# Substitutions in a minibinder against a Bet v I/Major latex protein domain

The target was a Bet v I/Major latex protein domain-containing protein from Mesangiospermae, possibly a single domain of it: MSAPVTFTEEFSSSVPAPRLFKALIIDGDNLMPKIMPQAIKSVELIHGDGGPGSIKQMNFADGSPLKFVKHRIDALDKEKMTYSYSMVEGGELGNKIESISYEIKMEATPDGGCKGANVSKYLPKPGIVINEEEIKAGKEKATAVFKAVEAYLLANPETYA

The starting binder had 63 residues: NEMYRAVVAVVFAFFVPDDDFDDEDNEELERAILDEAERRNLTMDEVWDLAFRKAEELRRRKQ

Predicted starting complex, target first:
């Protein structure tokens, strides 16, 4: 019997929440290939108009052990700074995971920064049990992308201001 | 330099299989890359190339 497994990762930054949300979420498709072109070659809209139900394909650079990942957009709320999406093909899914859904929320902090959480839910394939070691690769990628975007914003104070 | 750290983190996360290296191997290689990048004042393209070469070098030595 398979049931979803939920993980929560909290994060914080000195970058103001609206700036971080604009860079990572709103404009992330353009920003990621720009700042890490040797890891992420492109992000393309392959189905829909970009709203809920749309599918985006992230293509990884040559030499990567992964070729691509497809994400479905589930929800976006710019006012609440929330974003939901699902990994539906490629990426870390492999032979054990049917899909992974993500819910990201960012909030401004009193000191002018950002705090937030990324809630991920792993849906195992039938008969499979998923543990924390099996989510490690995806967690490391998410952390690396976040740190790269954060470093870029700190080095470029006018961008997404 | 935080941007150098970010490059190294991305290379390891996307290109080096986690189960081939332990955390100490990764930290040692990361430190060596950061030290060289800062010492030589490398451009961001050069830091990317350095990080990929060192990651591939480590992969070959472990195999």
């Amino acid at each position: 019997m398979s049931a979803p497994v939920t993980f929560t990762e909290e994060f914080s930054s000195s970058v103001p929440a609206p700036r971080l949300f604009k860079a990572l979420i709103i404009d992330g498709d353009n920003l990621m290939p720009k700042i890490m072109p040797q890891a992420i070659k492109s992000v393309e809209l392959i189905h829909g108009d970009g709203g809920p139900g749309s599918i985006k394909q992230m293509n990884f650079a040559d030499g990567s052990p992964l070729k691509f990942v497809k994400h479905r957009i589930d929800a976006l709320d710019k006012e609440k700074m929330t974003y939901s999406y699902s990994m539906v093909e490629g990426g870390e899914l492999g032979n054990k995971i049917e899909s992974i859904s993500y819910e990201i929320k960012m909030e401004a902090t009193p000191d002018g920064g950002c705090k937030g959480a990324n809630v991920s839910k792993y849906l195992p394939k039938p008969g499979i049990v998923i543990n924390e070691e099996e989510i490690k690769a995806g967690k490391e990628k998410a952390t690396a992308v976040f740190k790269a975007v954060e470093a870029y914003l700190l080095a470029n104070p006018e961008t997404y201001a | 330099n935080e941007m150098y750290r970010a490059v190294v983190a991305v290379v390891f996360a996307f290109f080096v299989p986690d189960d081939d290296f332990d955390d100490e191997d990764n930290e040692e290689l990361e430190r060596a890359i950061l030290d060289e990048a800062e010492r030589r004042n490398l451009t961001m393209d050069e830091v990317w190339d350095l990080a990929f070469r060192k990651a591939e070098e480590l992969r070959r030595r472990k195999q």

The site combined a helical stretch of the target, E133 to A155, with loop residues M36, Q38, A39, I40 and D62 to P65, and the strand residue F60. The binder laid its first helix along this surface, with W48 and F52 reaching in from its third helix.

All structures were computed, and each effect on binding was judged from a prediction model's scoring of the interface, without measurement. Each design was built on and compared with the best so far, called the template. Substitutions always refer to the binder.

## Design 1: A9V, F14E, D45E, F52L

A9V, F14E, D45E and F52L together ranked far worse, with no reliable pose. The template's F14 had packed against target A39, I40, F60, K141 and V145. Burying a charge in that largely nonpolar pocket was a plausible cause, though the other substitutions could have contributed.

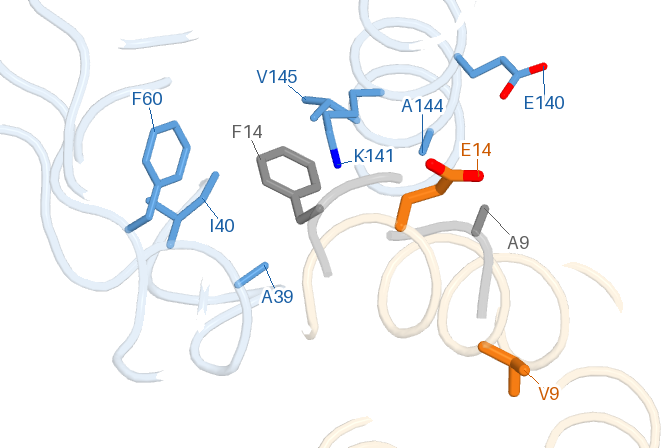
F14E and A9V near target I40, F60 and A144, with old side chains gray, new ones orange and target residues blue. Only one of the repeated predictions is pictured each time, with dashes for its possible hydrogen bonds; a bond that most other predictions lack is treated as absent in the text.

## Design 2: A9E, A13P

A9E with A13P came out far behind in the prediction and could not be placed confidently. In helix 1, A9 had touched target A144, while A13 met E140 and K141, with a backbone hydrogen bond to the latter. Proline probably distorted this closely fitted helix.

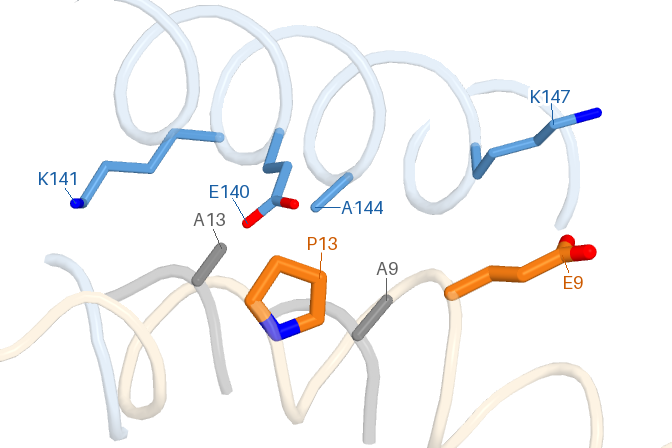
A13P and A9E beside target E140, K141 and A144.

## Design 3: A13P, F14L, F15Y, D18N

The combination A13P, F14L, F15Y and D18N was far inferior by the score, and its pose was uncertain. D18N removed a negative charge near target E140, but any benefit was presumably outweighed by disturbing helix 1, including F15, which had covered target Q38, A39, G63 and S64.

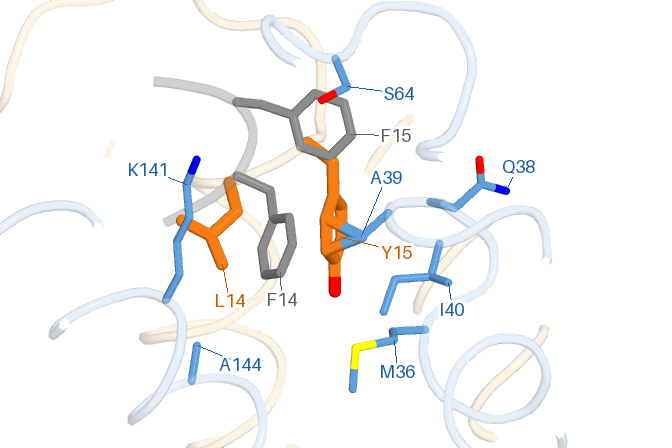
F15Y and F14L near target Q38, A39, I40 and S64.

## Design 4: M3I, A6L, F14Y, F52Y

With M3I, A6L, F14Y and F52Y, the binder ranked far worse and lacked a dependable pose. M3 had rested on target A151, A6 on A148 and F52 on Q38. Leucine may have crowded the alanine-to-alanine contact, but no substitution was isolated.

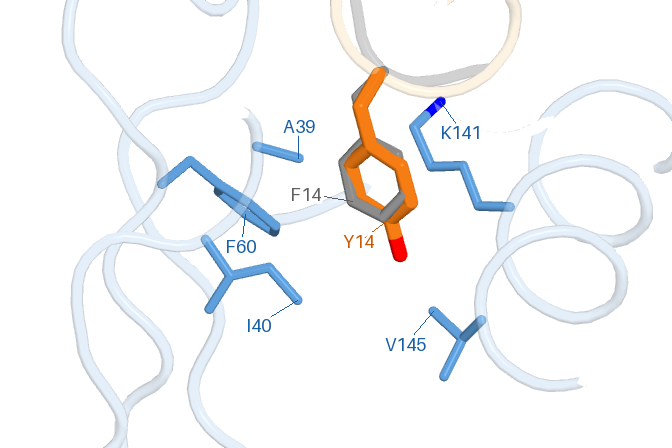
F14Y among target A39, I40, F60, K141 and V145.

## Design 5: V10T, F14Y

V10T and F14Y came out behind the template. T10 kept target M36 but lost A144. Y14 made a backbone hydrogen bond with S64 and retained A39, F60 and K141, yet lost I40 and V145. Binder W48 also left M36, while E2 gained A151. The added hydroxyls apparently suited this nonpolar patch poorly.

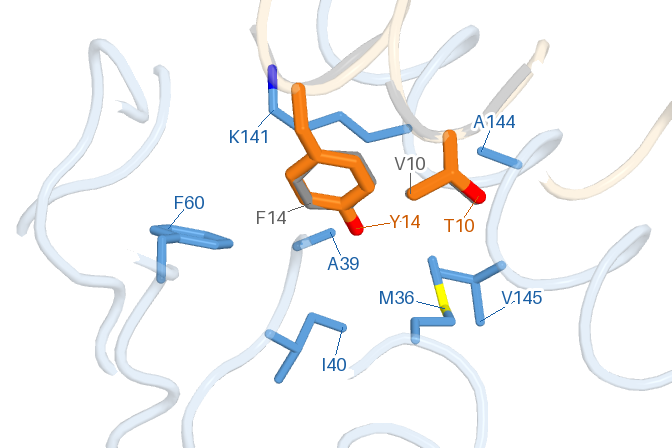
F14Y and V10T near target M36, I40, F60 and V145.

## Design 6: F14L, F15L

F14L plus F15L ranked far worse, leaving no trustworthy pose. Both positions stayed hydrophobic, which suggested that the size and flat shape of at least one ring mattered against the target's loops.

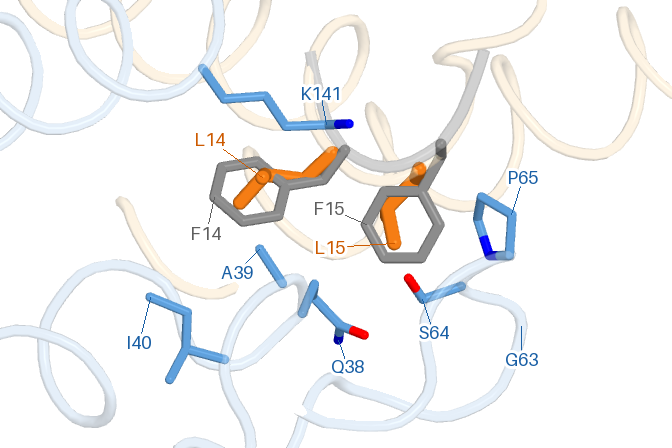
F14L and F15L beside target Q38, A39, I40 and S64.

## Design 7: V10Y, D45E

V10Y with D45E was far inferior by the score, and no confident complex emerged. D45 had only grazed target Q38, whereas V10 sat between M36 and A144. An oversized tyrosine was therefore the likelier problem.

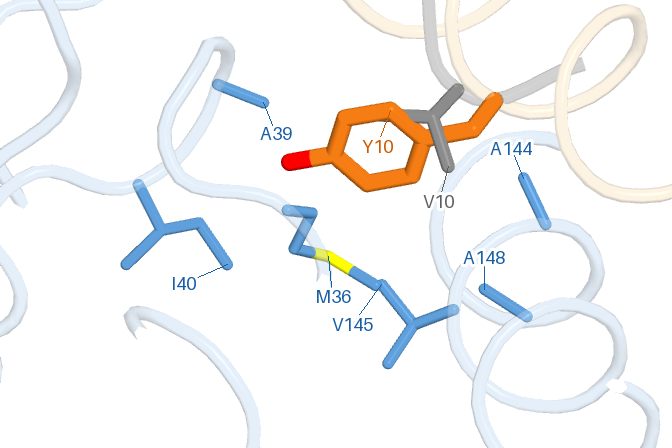
V10Y near target M36, A144 and V145.

## Design 8: A9V, V10M, F52S

A9V, V10M and F52S ranked worse. V9 still met target A144, and M10 added A148 to valine's contacts, but S52 lost Q38. Binder F15 slipped off A39, and W48 traded M36 for A39. The extra bulk on helix 1 may have shifted the fit, or the missing ring may have been costly.

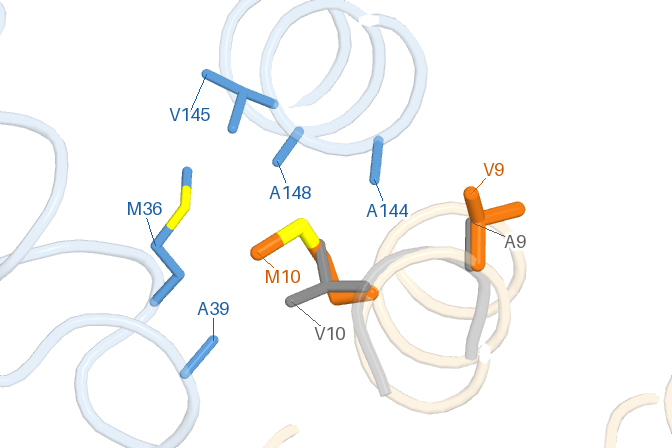
V10M and A9V near target M36, A144 and A148.

## Design 9: E2R, D22S

E2R and D22S came out ahead in the prediction and were carried forward. E2 had merely brushed target A151, whereas R2 formed a salt bridge with E150 and packed against A151 and L154. Loop position 22 had no lasting contact before or after, making arginine's charge and reach the likelier explanation.

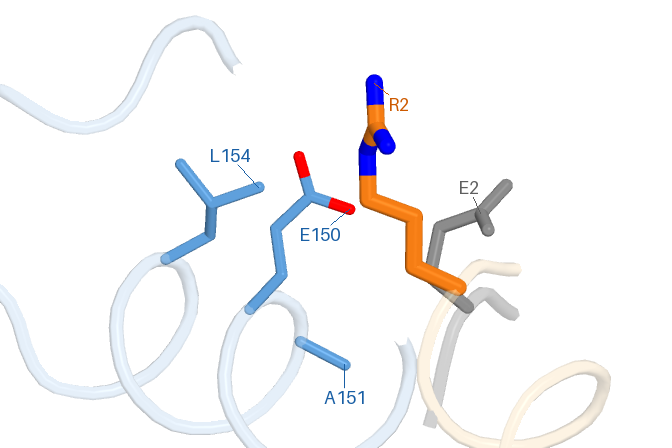
E2R beside target E150, A151 and L154.

## Design 10: M3Q, D18P, D19G, M44V

M3Q, D18P, D19G and M44V were superior by the score and gave the next template. D18 had no stable contact at this stage, but P18 packed on target E133 and A137, and G19 grazed E133. Q3 only skimmed A151 and A155, and position 44 stayed clear of the target. Removing two loop acids plausibly eased the approach to target E133 and E140.

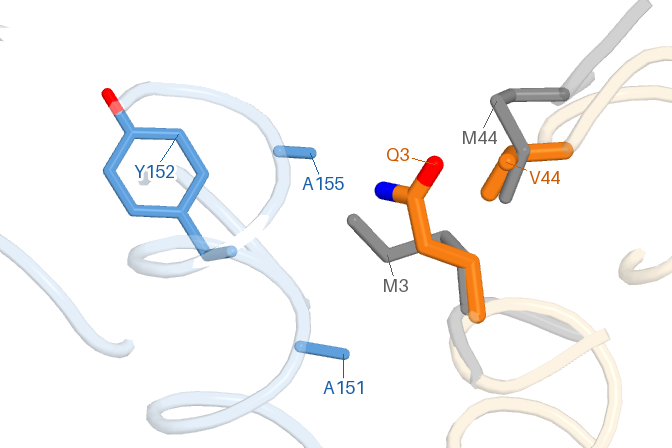
M3Q and M44V, shown with target A151, Y152 and A155.

## Design 11: F14M, D23N

F14M with D23N ranked far worse. M14 kept only I40 of the target pocket, and N23 lost the salt bridge that D23, in helix 2, made with K136 in the template. The A6–K147 and V10–M36 contacts and the A13–K141 hydrogen bond (binder first) also went, although W48 gained A39. A flexible methionine seemed a poor replacement for the ring, but the lost charge could have shared the blame.

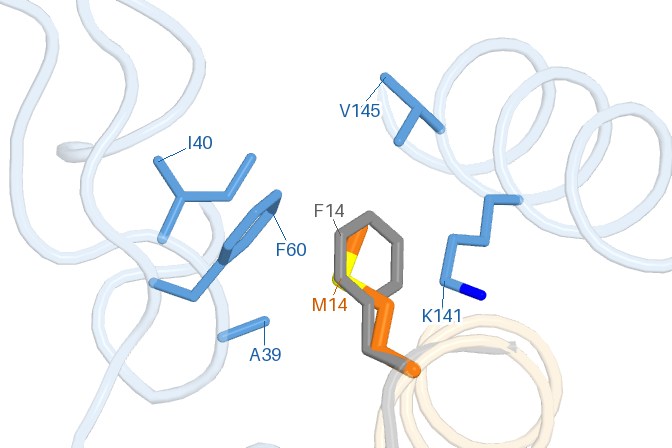
F14M among target A39, I40, F60, K141 and V145.

## Design 12: R2E, P18D

R2E and P18D, both returns to starting residues, were inferior by the score. E2 gave up the salt bridge with target E150 and the packing on L154. D18 kept A137 but lost E133 and sat near the like charge of E140, a probable source of repulsion.

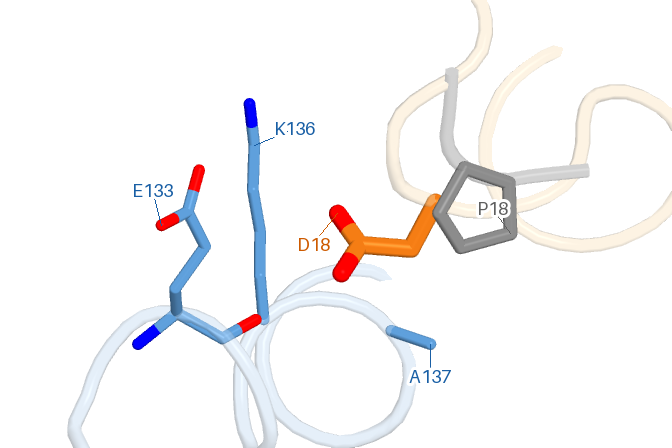
P18D near target E133, K136 and A137.

## Design 13: Q3M, A13V, F14L, D23R

Q3M, A13V, F14L and D23R came out far behind, without a credible pose. Valine added bulk where A13 lay against target E140 and K141, leucine removed the pocket ring, and arginine replaced K136's acidic partner with a like charge. Any of these could have hurt.

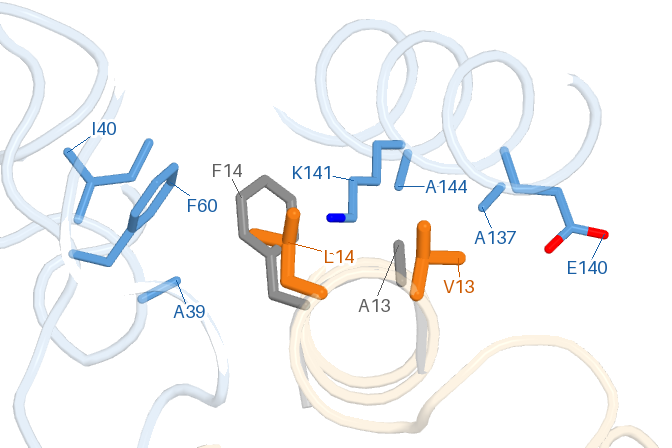
F14L and A13V near target I40, F60, E140 and K141.

## Design 14: R2D, F52L

R2D with F52L ranked about level, and the template was kept. D2 lost the bridge to target E150 and only brushed A151 and L154, while binder A6 lost K147. L52 still packed on Q38. The contacts did not explain the tie: either the bridge mattered less than it had seemed, or leucine compensated.

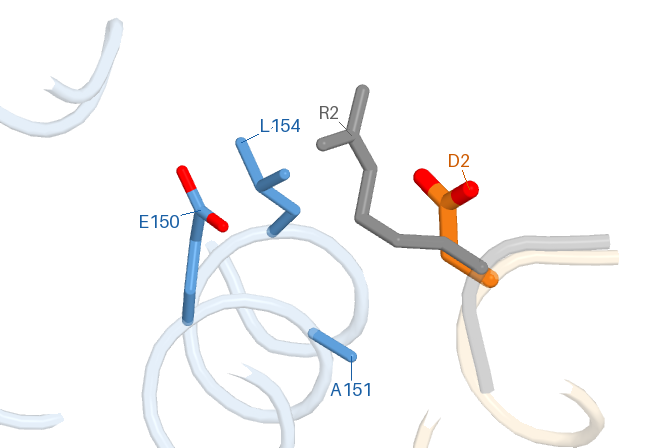
R2D beside target E150, A151 and L154.

## Design 15: Q3M, F14V

Q3M and F14V were far inferior by the score, with no convincing placement. Methionine had already occupied position 3 in earlier templates, so suspicion fell on valine, probably too short to fill the pocket around target I40, F60 and V145.

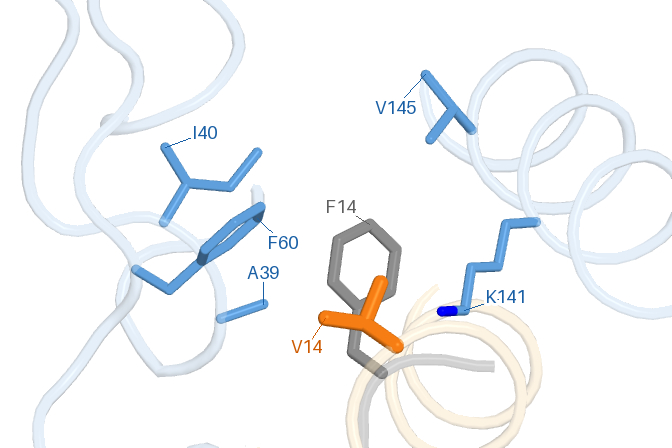
F14V among target I40, F60 and V145.

## Design 16: F12I, A32S

F12I and A32S ranked better and were retained. Neither position, in helices 1 and 2 respectively, touched the target consistently before or after. The contacts offered no explanation, though an effect on the binder's own fold was possible.

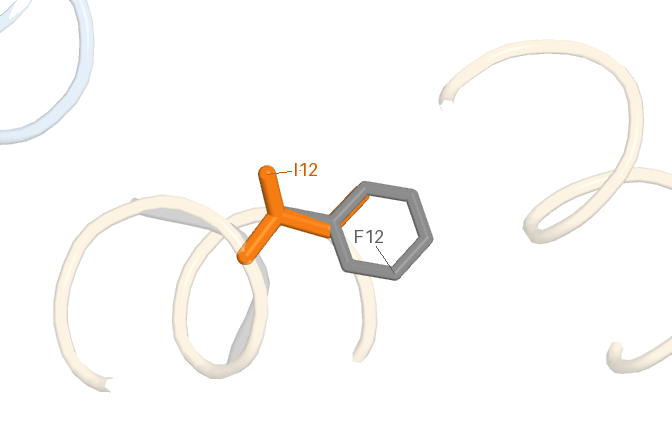
F12I, with no target residue close enough to be drawn.

## Design 17: N26L, A55L, E56D

N26L, A55L and E56D came out ahead and entered the template. Position 26 in helix 2 and positions 55 and 56 in helix 3 had no persistent target contacts in either form. The leucines may have steadied the helical bundle, but the cause remained unresolved.

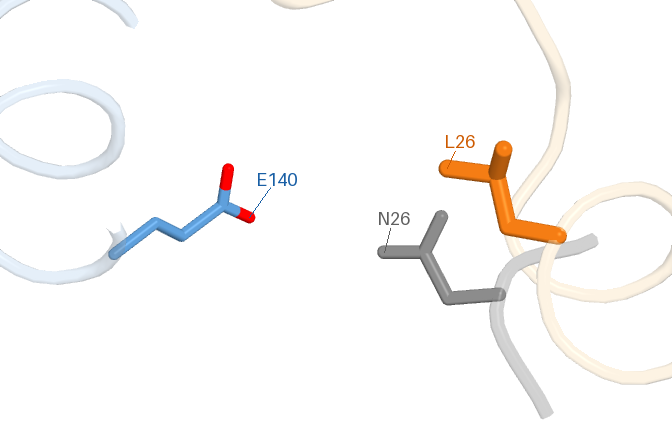
N26L, shown with target E140.

## Design 18: A6D, F15H

A6D with F15H ranked worse. A6 had packed on target K147 and A148, whereas D6 only grazed K147 and A151. H15 hydrogen-bonded to the Q38 backbone and kept S64, but lost A39 and G63. Binder R2 gained a hydrogen bond to the K147 backbone while leaving L154, and A9 left A144. The new polar contacts apparently did not repay the lost packing.

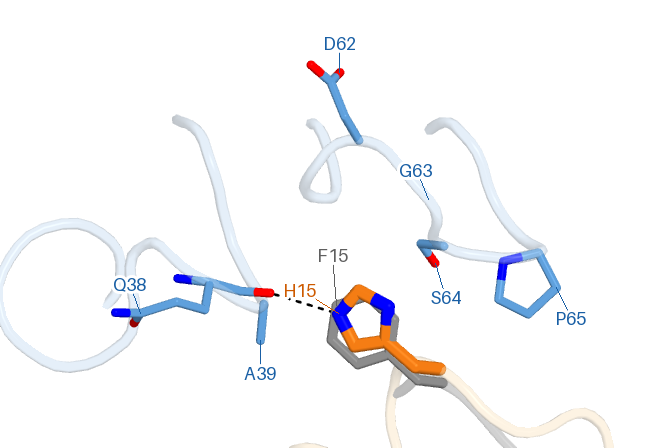
F15H beside target Q38, A39, G63 and S64.

## Design 19: A6G, F14R, D23E, W48F

A6G, F14R, D23E and W48F came out far behind, and the pose was unreliable. Arginine put a charge into the pocket beside target K141, glycine removed the methyl facing A148, and phenylalanine shrank the ring against M36 and Q38. Their effects could not be separated from that of lengthening the acid paired with K136.

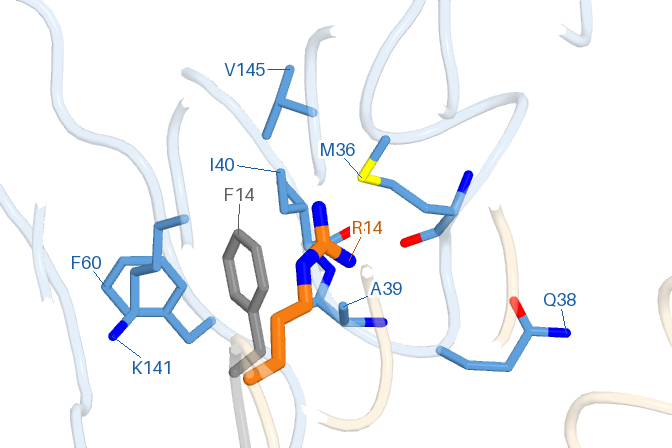
F14R laid onto the template's pose, near target I40, F60, K141 and V145.

## The final binder

Design 17 was the best overall, ranking far better than the start and having a confidently predicted interface. It carried E2R, M3Q, F12I, D18P, D19G, D22S, N26L, A32S, M44V, A55L and E56D.

Its sequence was: NRQYRAVVAVVIAFFVPPGDFSDEDLEELERSILDEAERRNLTVDEVWDLAFRKLDELRRRKQ

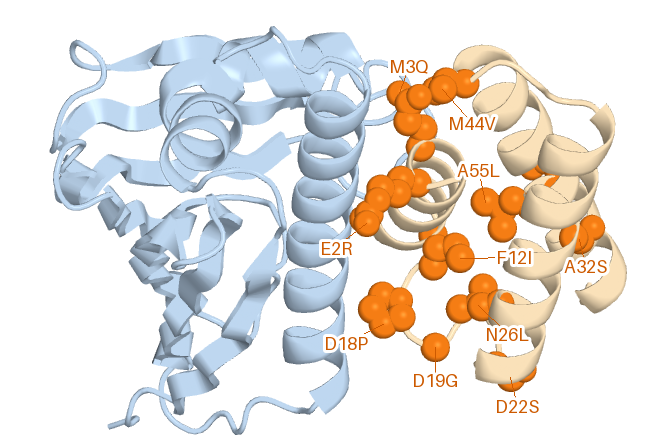
The final complex, with the target pale blue, the binder pale orange and side chains differing from the start as orange spheres.

## What the target wants from a binder

The predictions favored phenylalanine at binder position 14, filling the pocket of target A39, I40, F60, K141 and V145. Every design that replaced it, whether with a charged, aliphatic or hydroxylated residue, ranked worse, though always with other substitutions present. They also favored F15 over the target's Q38, A39, G63 and S64, and compact nonpolar residues along helix 1: alanine at 6, 9 and 13, and valine at 10.

Around this core, the best model had W48 against target M36 and Q38, F52 against Q38, D23 paired with K136, and P18 in an uncharged stretch of loop near E133 and A137. Leucine appeared tolerable at 52. R2 complemented target E150, although one design lost that bridge without ranking worse.

The predictions argued against proline within helix 1, added bulk or polarity on its contact face, smaller or charged residues in the pocket, and an acid at 18 near target E140. Positions away from the interface were also worth varying, since some gains came from residues with no steady target contact.